# Substitutions in a ferredoxin minibinder

The target is ferredoxin from Actinomycetes: MTIRLTVEPDRCLGAGHCVRLVPEVFDEDDHGTVVLLVGEPDSDRLPAVREAAQLCPNRAISIQTTQQERER

The starting binder is: SYVREELVRMQRVLEFTDANAKIDPKRRGNYIKVYKVLREQLYELLEAYPGQVSPSEQRLADYLLEMFEEKIAELERQA

Structure prediction before any mutation:
Amino acid sequence: MTIRLTVEPDRCLGAGHCVRLVPEVFDEDDHGTVVLLVGEPDSDRLPAVREAAQLCPNRAISIQTTQQERER
Amino acid sequence: SYVREELVRMQRVLEFTDANAKIDPKRRGNYIKVYKVLREQLYELLEAYPGQVSPSEQRLADYLLEMFEEKIAELERQA
């Protein structure tokens, strides 16, 4: 399974939720805006990254998977 | 339903934001913006799905609106 992440900085409100939830994948710039550290994290991180995306107030994080999604 | 899923997500964001606001006062302005955006999202949700909101969903929406207003007021007083 492959996970690909994208972020939309223009949607980011600077709450820091994603950095607190998954600091190995997300960081923030000098303005508190989301920065991706890892654009294709290991599949073991999918639950944590999904939680970060759900808890993003303005939906600045998008997740695409290639193996598991085709089973839908 | 989509309305229920969105209300539950907003509730989770409210709770997580509130917990972070207690330990990270430097982001007070950012948290105020979060609550205001959630309030706007909630109004847009209810307007987009008229007649599709169950009584329990309406009660949750009313609760969330009250909480968003209370949190905004609380944080603005701490300035």
């Amino acid at each position: 399974m492959t996970i690909r992440l994208t972020v939309e900085p223009d949607r980011c409100l600077g709450a820091g939720h994603c950095v607190r939830l998954v600091p190995e994948v997300f960081d923030e710039d000098d303005h508190g805006t989301v920065v991706l550290l890892v654009g294709e994290p290991d599949s073991d991180r999918l639950p944590a990254v999904r939680e970060a995306a759900q808890l993003c107030p303005n939906r600045a994080i998008s997740i695409q998977t290639t193996q598991q999604e085709r089973e839908r | 339903s989509y309305v229920r899923e969105e209300l539950v997500r907003m509730q989770r964001v409210l709770e997580f934001t509130d917990a972070n606001a207690k330990i990270d006062p430097k982001r007070r302005g950012n948290y105020i913006k979060v609550y205001k955006v959630l309030r706007e999202q909630l109004y847009e949700l209810l307007e987009a799905y008229p007649g599709q909101v169950s009584p329990s969903e309406q009660r949750l929406a009313d609760y969330l609106l009250e909480m968003f207003e209370e949190k905004i007021a609380e944080l603005e007083r701490q300035a």

Every structure and binding outcome here comes from computation rather than experiment.

## Arg9Lys

Arg9, in binder helix 1, hydrogen-bonds to the backbone of target Cys56 and lies near the target's similarly charged Arg59. If it became lysine, would binding suffer?

Yes, predicted binding suffers, so arginine stays. Lys9 rests against target Gln54, still near Arg59, but lacks the backbone bond, which probably needs arginine's longer reach.

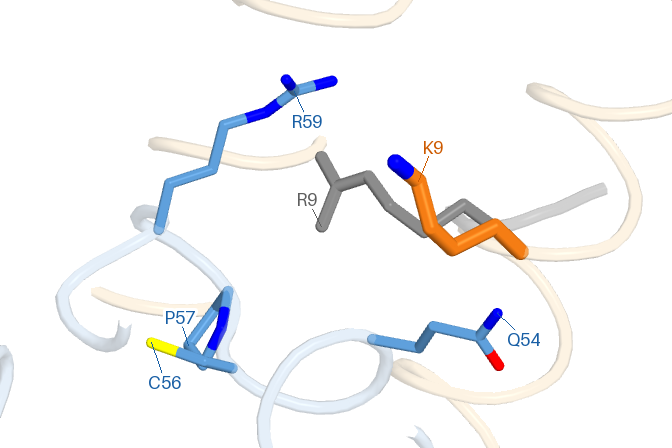
Arg9Lys beside target Gln54, Cys56 and Arg59, with the old side chain gray, the new one orange and target residues blue. In every panel, a dashed line is a polar contact in that particular model; the text goes by what most predictions agree on, which may be fewer bonds.

## Asn20Gln

Binder Asn20, in helix 1, lies against target Arg20. Would glutamine hurt the binder's grip?

No, the modelled grip improves, and this mutant becomes the running best. Gln20 adds a hydrogen bond to target Arg20, plausibly helped by its extra methylene. Binder Arg9 also gains a bond to the backbone of target Gln54, though some other contacts lapse.

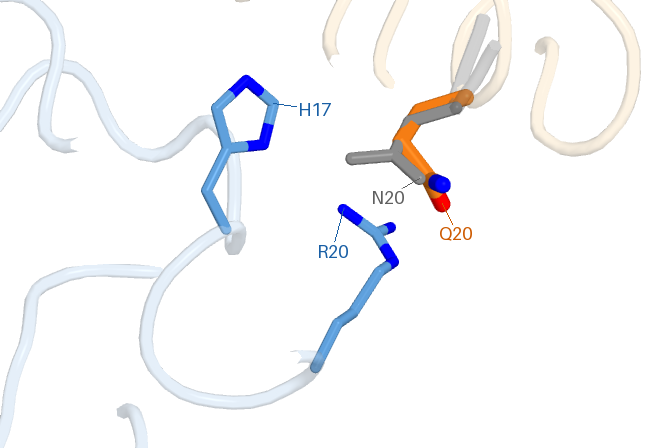
Asn20Gln beside target His17 and Arg20.

## Gln52Arg

Gln52 sits in a binder loop without lasting target contact. Does arginine strengthen the hold?

No, predicted binding stays roughly where it was, and the substitution is dropped. Arg52 finds no stable partner either.

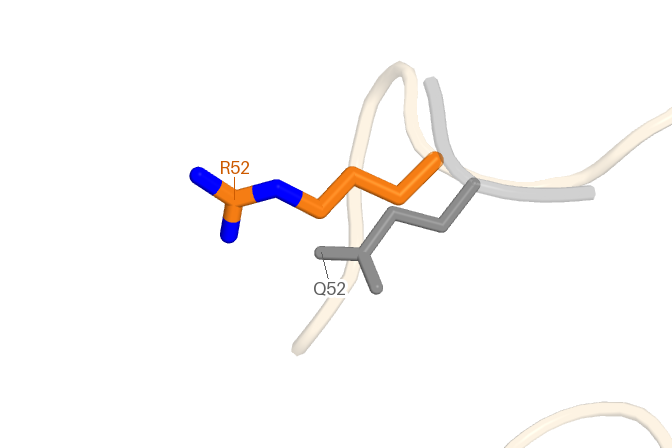
Gln52Arg, with no target residue near enough to show.

## Val34Tyr

Val34, in binder helix 2, nestles against target Leu13 and Pro57. Does tyrosine favour binding or disfavour it?

It strongly disfavours predicted binding, so valine stays. No reliable bound arrangement emerges, leaving no contacts to interpret, but the ring may simply be too large for this site.

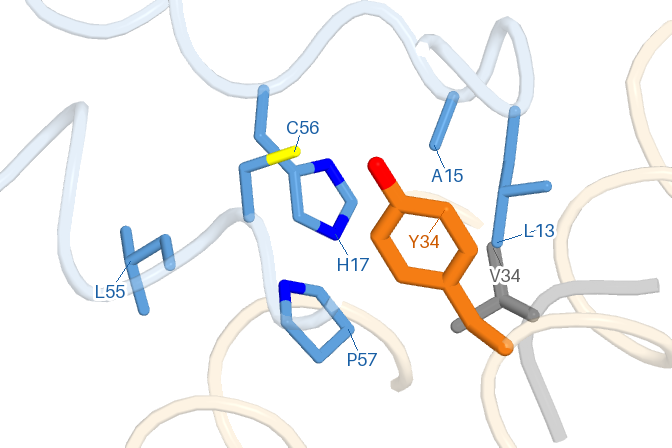
Val34Tyr among target Leu13, Ala15, His17 and Pro57.

## Lys33Arg

Binder Lys33, in helix 2, only grazes target Leu13. Is arginine here affinity-enhancing, affinity-reducing or neutral?

It is computed to be neutral and is not kept. Arg33 settles against target Leu13, but a charged side chain seems to gain little from that hydrophobic contact.

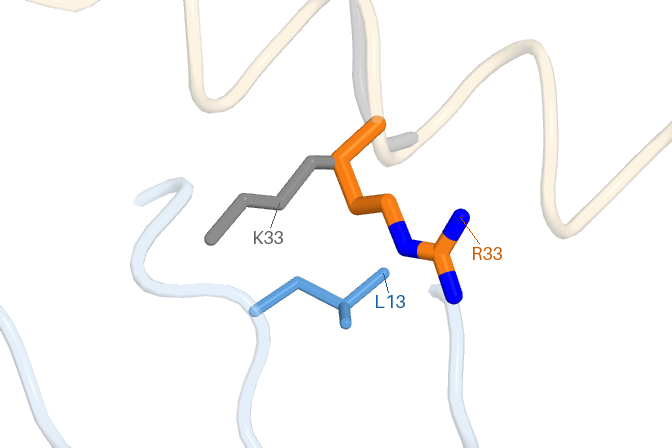
Lys33Arg beside target Leu13.

## Leu38Pro

Binder Leu38, in helix 2, brushes target Pro57. If it became proline, would binding suffer?

Yes, predicted binding suffers badly, and leucine stays. Pro38 makes the same faint contact, while binder Asn30 shifts its hydrogen bond from the backbone of target Leu13 to that of Gly14. Lacking an amide hydrogen, proline probably distorts the helix.

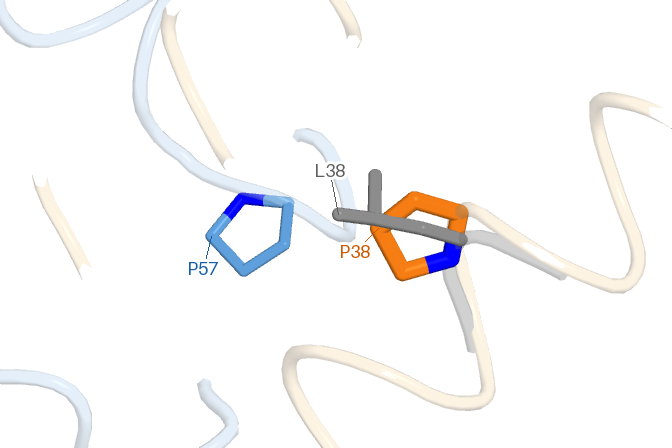
Leu38Pro beside target Pro57.

## Phe16Lys/Val37Ala/Leu38Val

Phe16, in binder helix 1, contacts target His17 and Leu21. In helix 2, Val37 meets target Leu13 and Asn58, and Leu38 skims target Pro57. Would lysine, alanine and valine, respectively, hurt the grip?

Yes, modelled binding weakens, and the mutant is discarded. Lys16 lies against target His17 and Leu55, and Val38 against target Pro57, but Ala37 hardly reaches its partners. Lost hydrophobic surface is a likely cause, though no single substitution can be blamed.

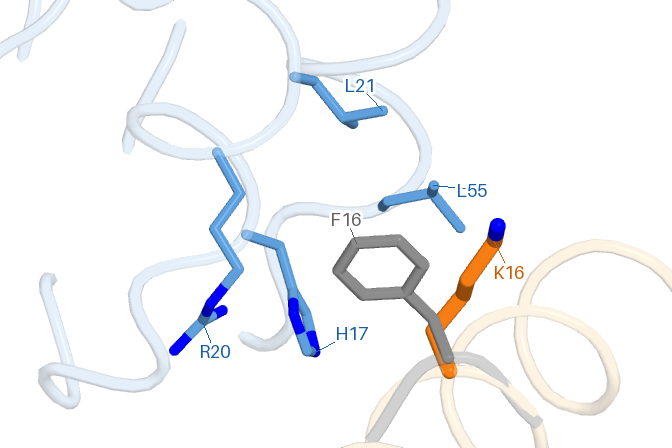
Phe16Lys among target His17, Arg20, Leu21 and Leu55.

## Ala19Lys/Gln20Leu/Tyr31Phe

Binder Ala19, in helix 1, has no regular partner. Binder Gln20 and Tyr31 both hydrogen-bond to target Arg20, and Tyr31, in helix 2, also touches target Ala15. Do lysine, leucine and phenylalanine, respectively, strengthen the hold?

No, expected binding is about level, and the running best stands. Both bonds disappear, but Leu20 leans on target His17 and Arg20, and Phe31 still meets target Ala15. Added packing may offset the polar losses.

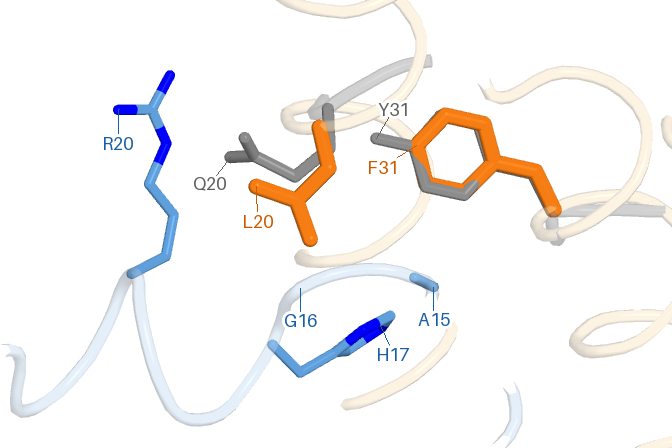
Gln20Leu/Tyr31Phe near target Ala15, His17 and Arg20.

## Arg27Glu

From a binder loop, Arg27 forms a salt bridge with target Glu28, bonds to the backbone of target Gly14 and touches Ala15, close to the target's positive Arg20. Does glutamate favour binding or disfavour it?

It heavily disfavours computed binding and is rejected. Glu27 keeps none of these contacts, and binder Asn30 and Tyr31 lose theirs with target Leu13 and Ala15, respectively. Arginine apparently anchors this region, whereas glutamate may be repelled by target Glu28.

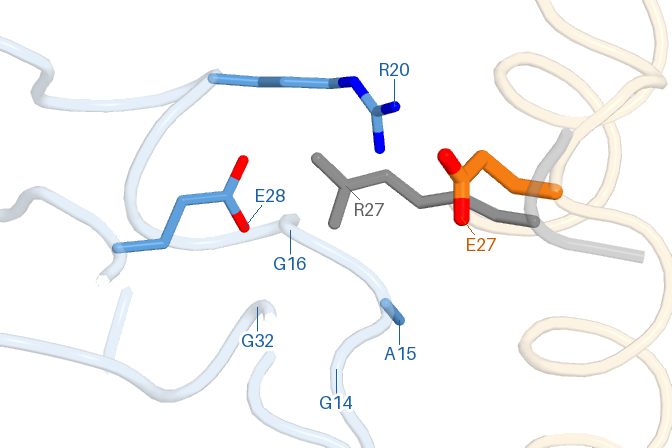
Arg27Glu near target Gly14, Ala15, Arg20 and Glu28.

## Arg9Ser

Binder Arg9 now bonds to the backbones of target Gln54 and Cys56. Would serine enhance affinity, reduce it or be neutral?

It reduces predicted affinity, so arginine stays. Ser9 scarcely reaches target Gln54. Serine removes the charge and lysine preserves it, yet both fall short, suggesting that the backbone bonds are what matter.

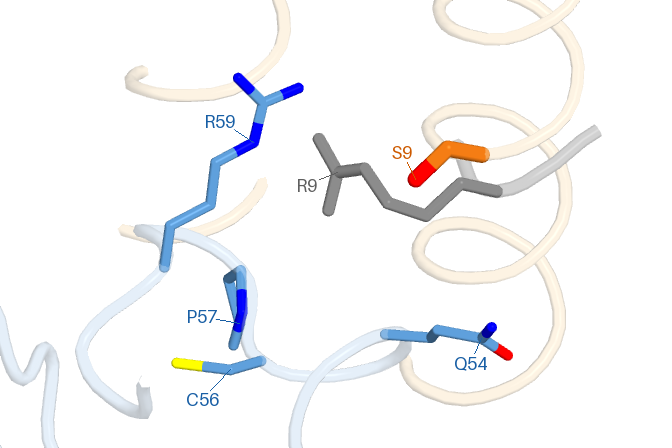
Arg9Ser near target Gln54, Cys56 and Arg59.

## Phe16Tyr

Binder Phe16 rests on target His17 and Leu21. If it became tyrosine, would binding suffer?

No, predicted binding improves, making this mutant the running best. Tyr16 keeps both contacts and adds target Leu55, while binder Gln20 picks up target His17. Snugger packing may be responsible, since no hydrogen bond from the hydroxyl to the target appears.

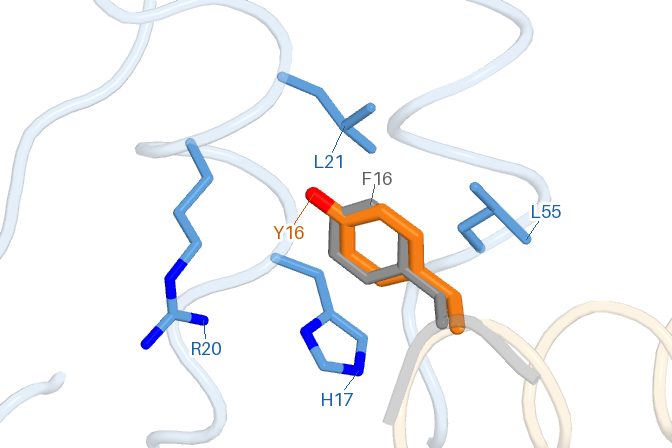
Phe16Tyr among target His17, Arg20, Leu21 and Leu55.

## Arg27Ala

Binder Arg27 still engages target Gly14, Ala15 and Glu28. Would alanine hurt the grip?

Yes, the modelled grip is far weaker, and arginine stays. Ala27 has no lasting contact, and binder Asn30 and Tyr31 lose the same interactions as with glutamate. Because alanine is uncharged, losing arginine's contacts seems sufficient to explain both results.

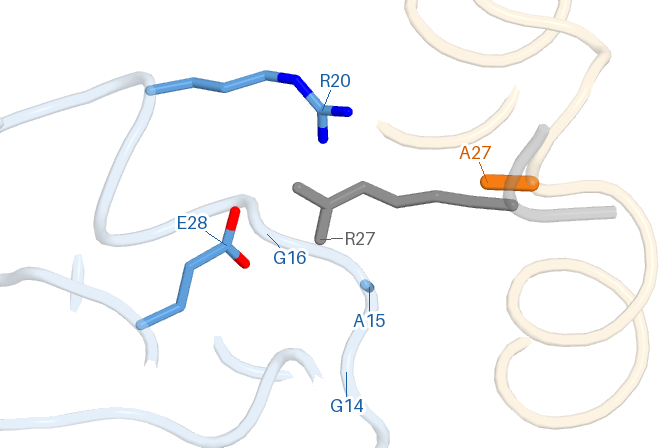
Arg27Ala near target Gly14, Ala15, Arg20 and Glu28.

## Glu6Asp/Arg12Asp/Val34Ile

In binder helix 1, Glu6 pairs with target Arg59, while Arg12 pairs with target Glu51 and hydrogen-bonds to Gln54. Binder Val34 contacts target Leu13 and Pro57. Do two aspartates and an isoleucine strengthen the hold?

No, predicted binding gets much weaker, and none is kept. Asp6 retains its salt bridge, Asp12 keeps only the bond to target Gln54, and Ile34 adds target Ala15 as binder Tyr31 loses it. Charge reversal near target Glu51 or crowding by isoleucine could contribute, but the effects cannot be separated.

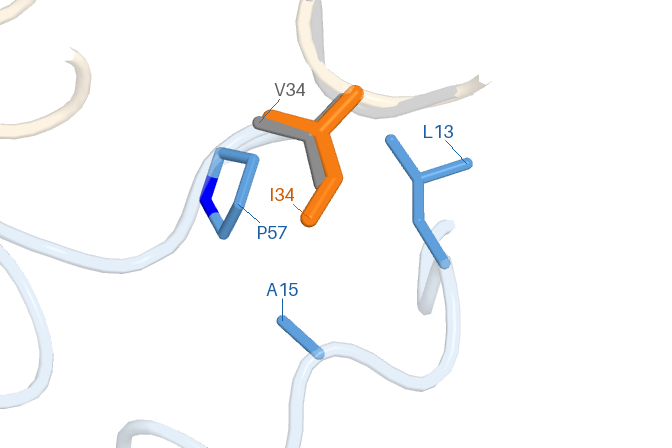
Val34Ile among target Leu13, Ala15 and Pro57.

## Leu7Ala/Tyr31Phe/Glu76Arg

Binder Leu7 (helix 1) and Glu76 (helix 3) have no consistent target partners, while Tyr31 touches target Ala15 and bonds to Arg20. Does this triple substitution favour binding or disfavour it?

It favours computed binding, and all three substitutions enter the running best. Phe31 still meets target Ala15 but gives up the hydrogen bond, and Ala7 and Arg76 remain unengaged. The contacts do not explain the gain.

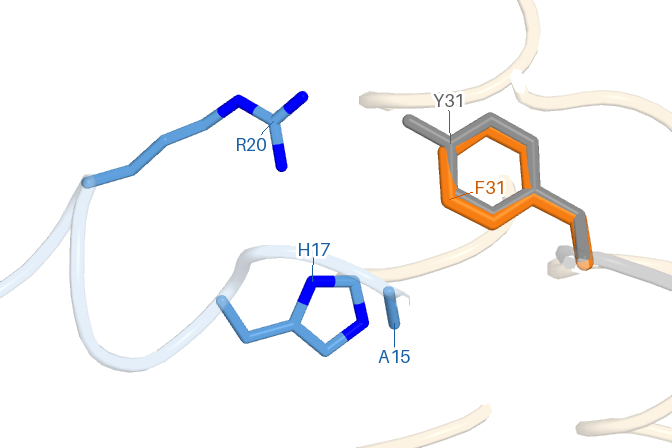
Tyr31Phe near target Ala15, His17 and Arg20.

## Gln11His/Phe31Tyr/Pro50Arg

Binder Phe31 touches target Ala15, whereas Gln11 (helix 1) and Pro50 (a loop) make no persistent contact. Is this mutant affinity-enhancing, affinity-reducing or neutral?

It is predicted to be neutral and is set aside. His11 and Arg50 find no partners, and Tyr31 meets target Ala15 without regaining the bond to Arg20. The hydroxyl appears to matter little.

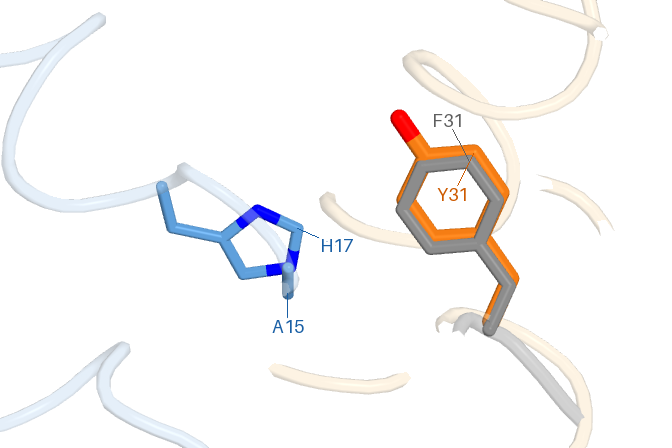
Phe31Tyr beside target Ala15 and His17.

## Tyr2Phe

Binder Tyr2, early in helix 1, just grazes target Arg59. If it became phenylalanine, would binding suffer?

No, binding is expected to hold steady, and the running best is unchanged. Phe2 loses a marginal contact that probably contributes little.

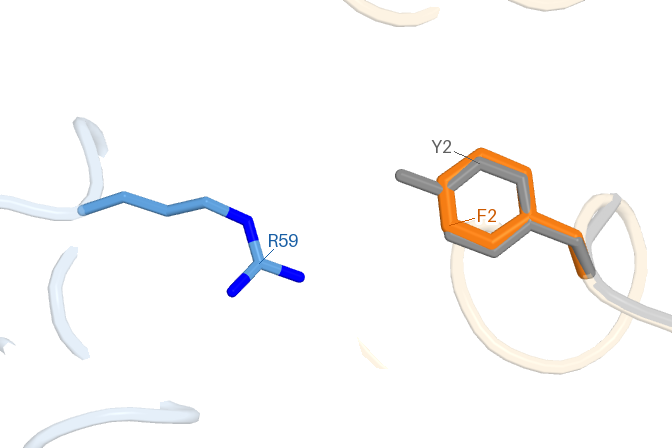
Tyr2Phe near target Arg59.

## Tyr16Phe

Binder Tyr16 covers target His17, Leu21 and Leu55. Would returning to phenylalanine hurt the grip?

No, modelled binding holds steady, and tyrosine stays. Phe16 now reaches the same residues, including target Leu55, which may be why tyrosine's earlier advantage does not recur.

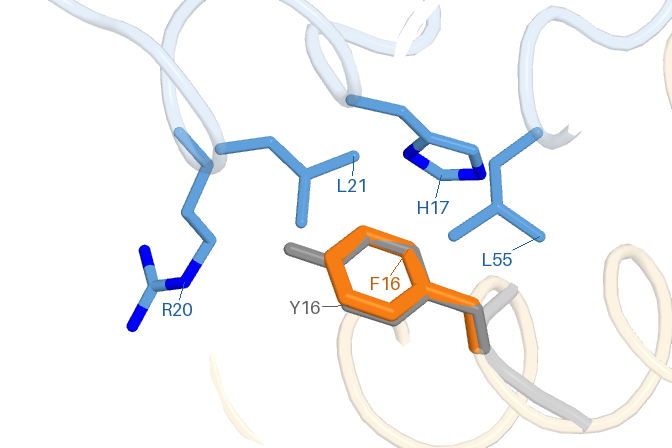
Tyr16Phe among target His17, Arg20, Leu21 and Leu55.

## Gln20Thr

Binder Gln20 lies against target His17 and Arg20, hydrogen-bonding to the latter. Does threonine strengthen the hold?

No, predicted binding gets weaker, so glutamine stays. Thr20 touches both residues but loses the bond. Since asparagine also trails glutamine, while leucine is tolerated in a combined mutant, the site may reward either a hydrogen bond or fuller hydrophobic packing.

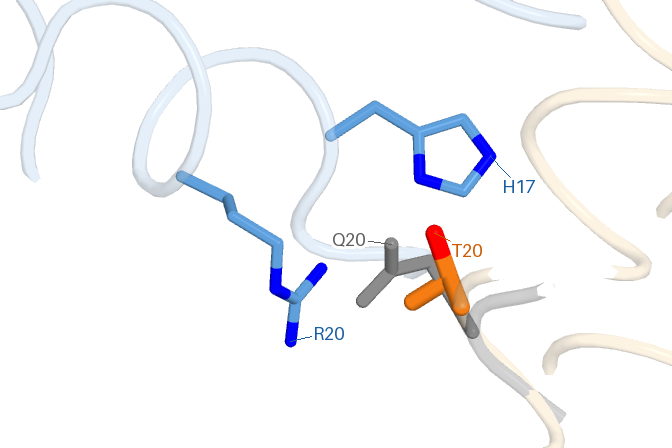
Gln20Thr beside target His17 and Arg20.

## Leu7Ala/Phe16Tyr/Asn20Gln/Tyr31Phe/Glu76Arg

The best design overall carries these substitutions and is predicted to bind far better than the start: SYVREEAVRMQRVLEYTDAQAKIDPKRRGNFIKVYKVLREQLYELLEAYPGQVSPSEQRLADYLLEMFEEKIAELRRQA

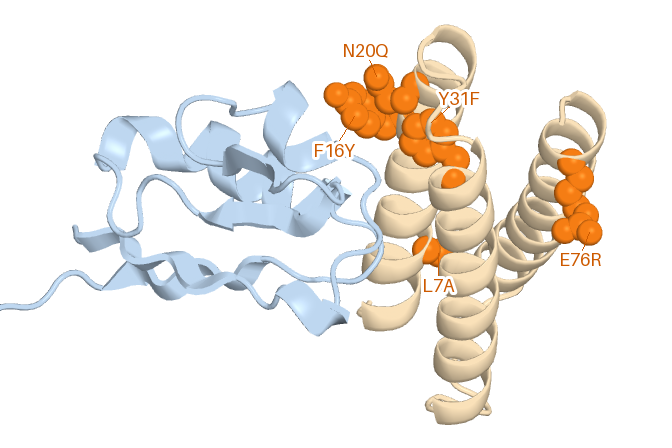
The final complex, with the target pale blue, the binder pale orange and side chains that differ from the start as orange spheres.

Against this ferredoxin, the predictions favour arginine at binder position 27, engaging target Glu28 and the Gly14 backbone, and at position 9, reaching the backbones of target Gln54 and Cys56. They favour glutamine at 20 beside target Arg20, and an aromatic ring at 16 over target His17, Leu21 and Leu55. Either phenylalanine or tyrosine serves there and at 31. Compact valine suits position 34, against target Leu13 and Pro57. The best design also retains binder Val37 against target Leu13, and salt bridges from binder Glu6 and Asp24 to target Arg59 and Arg20, though their individual worth is untested.

The predictions argue against replacing either key arginine, or placing a short polar residue at 20, a bulky ring at 34 or proline at 38 within helix 2.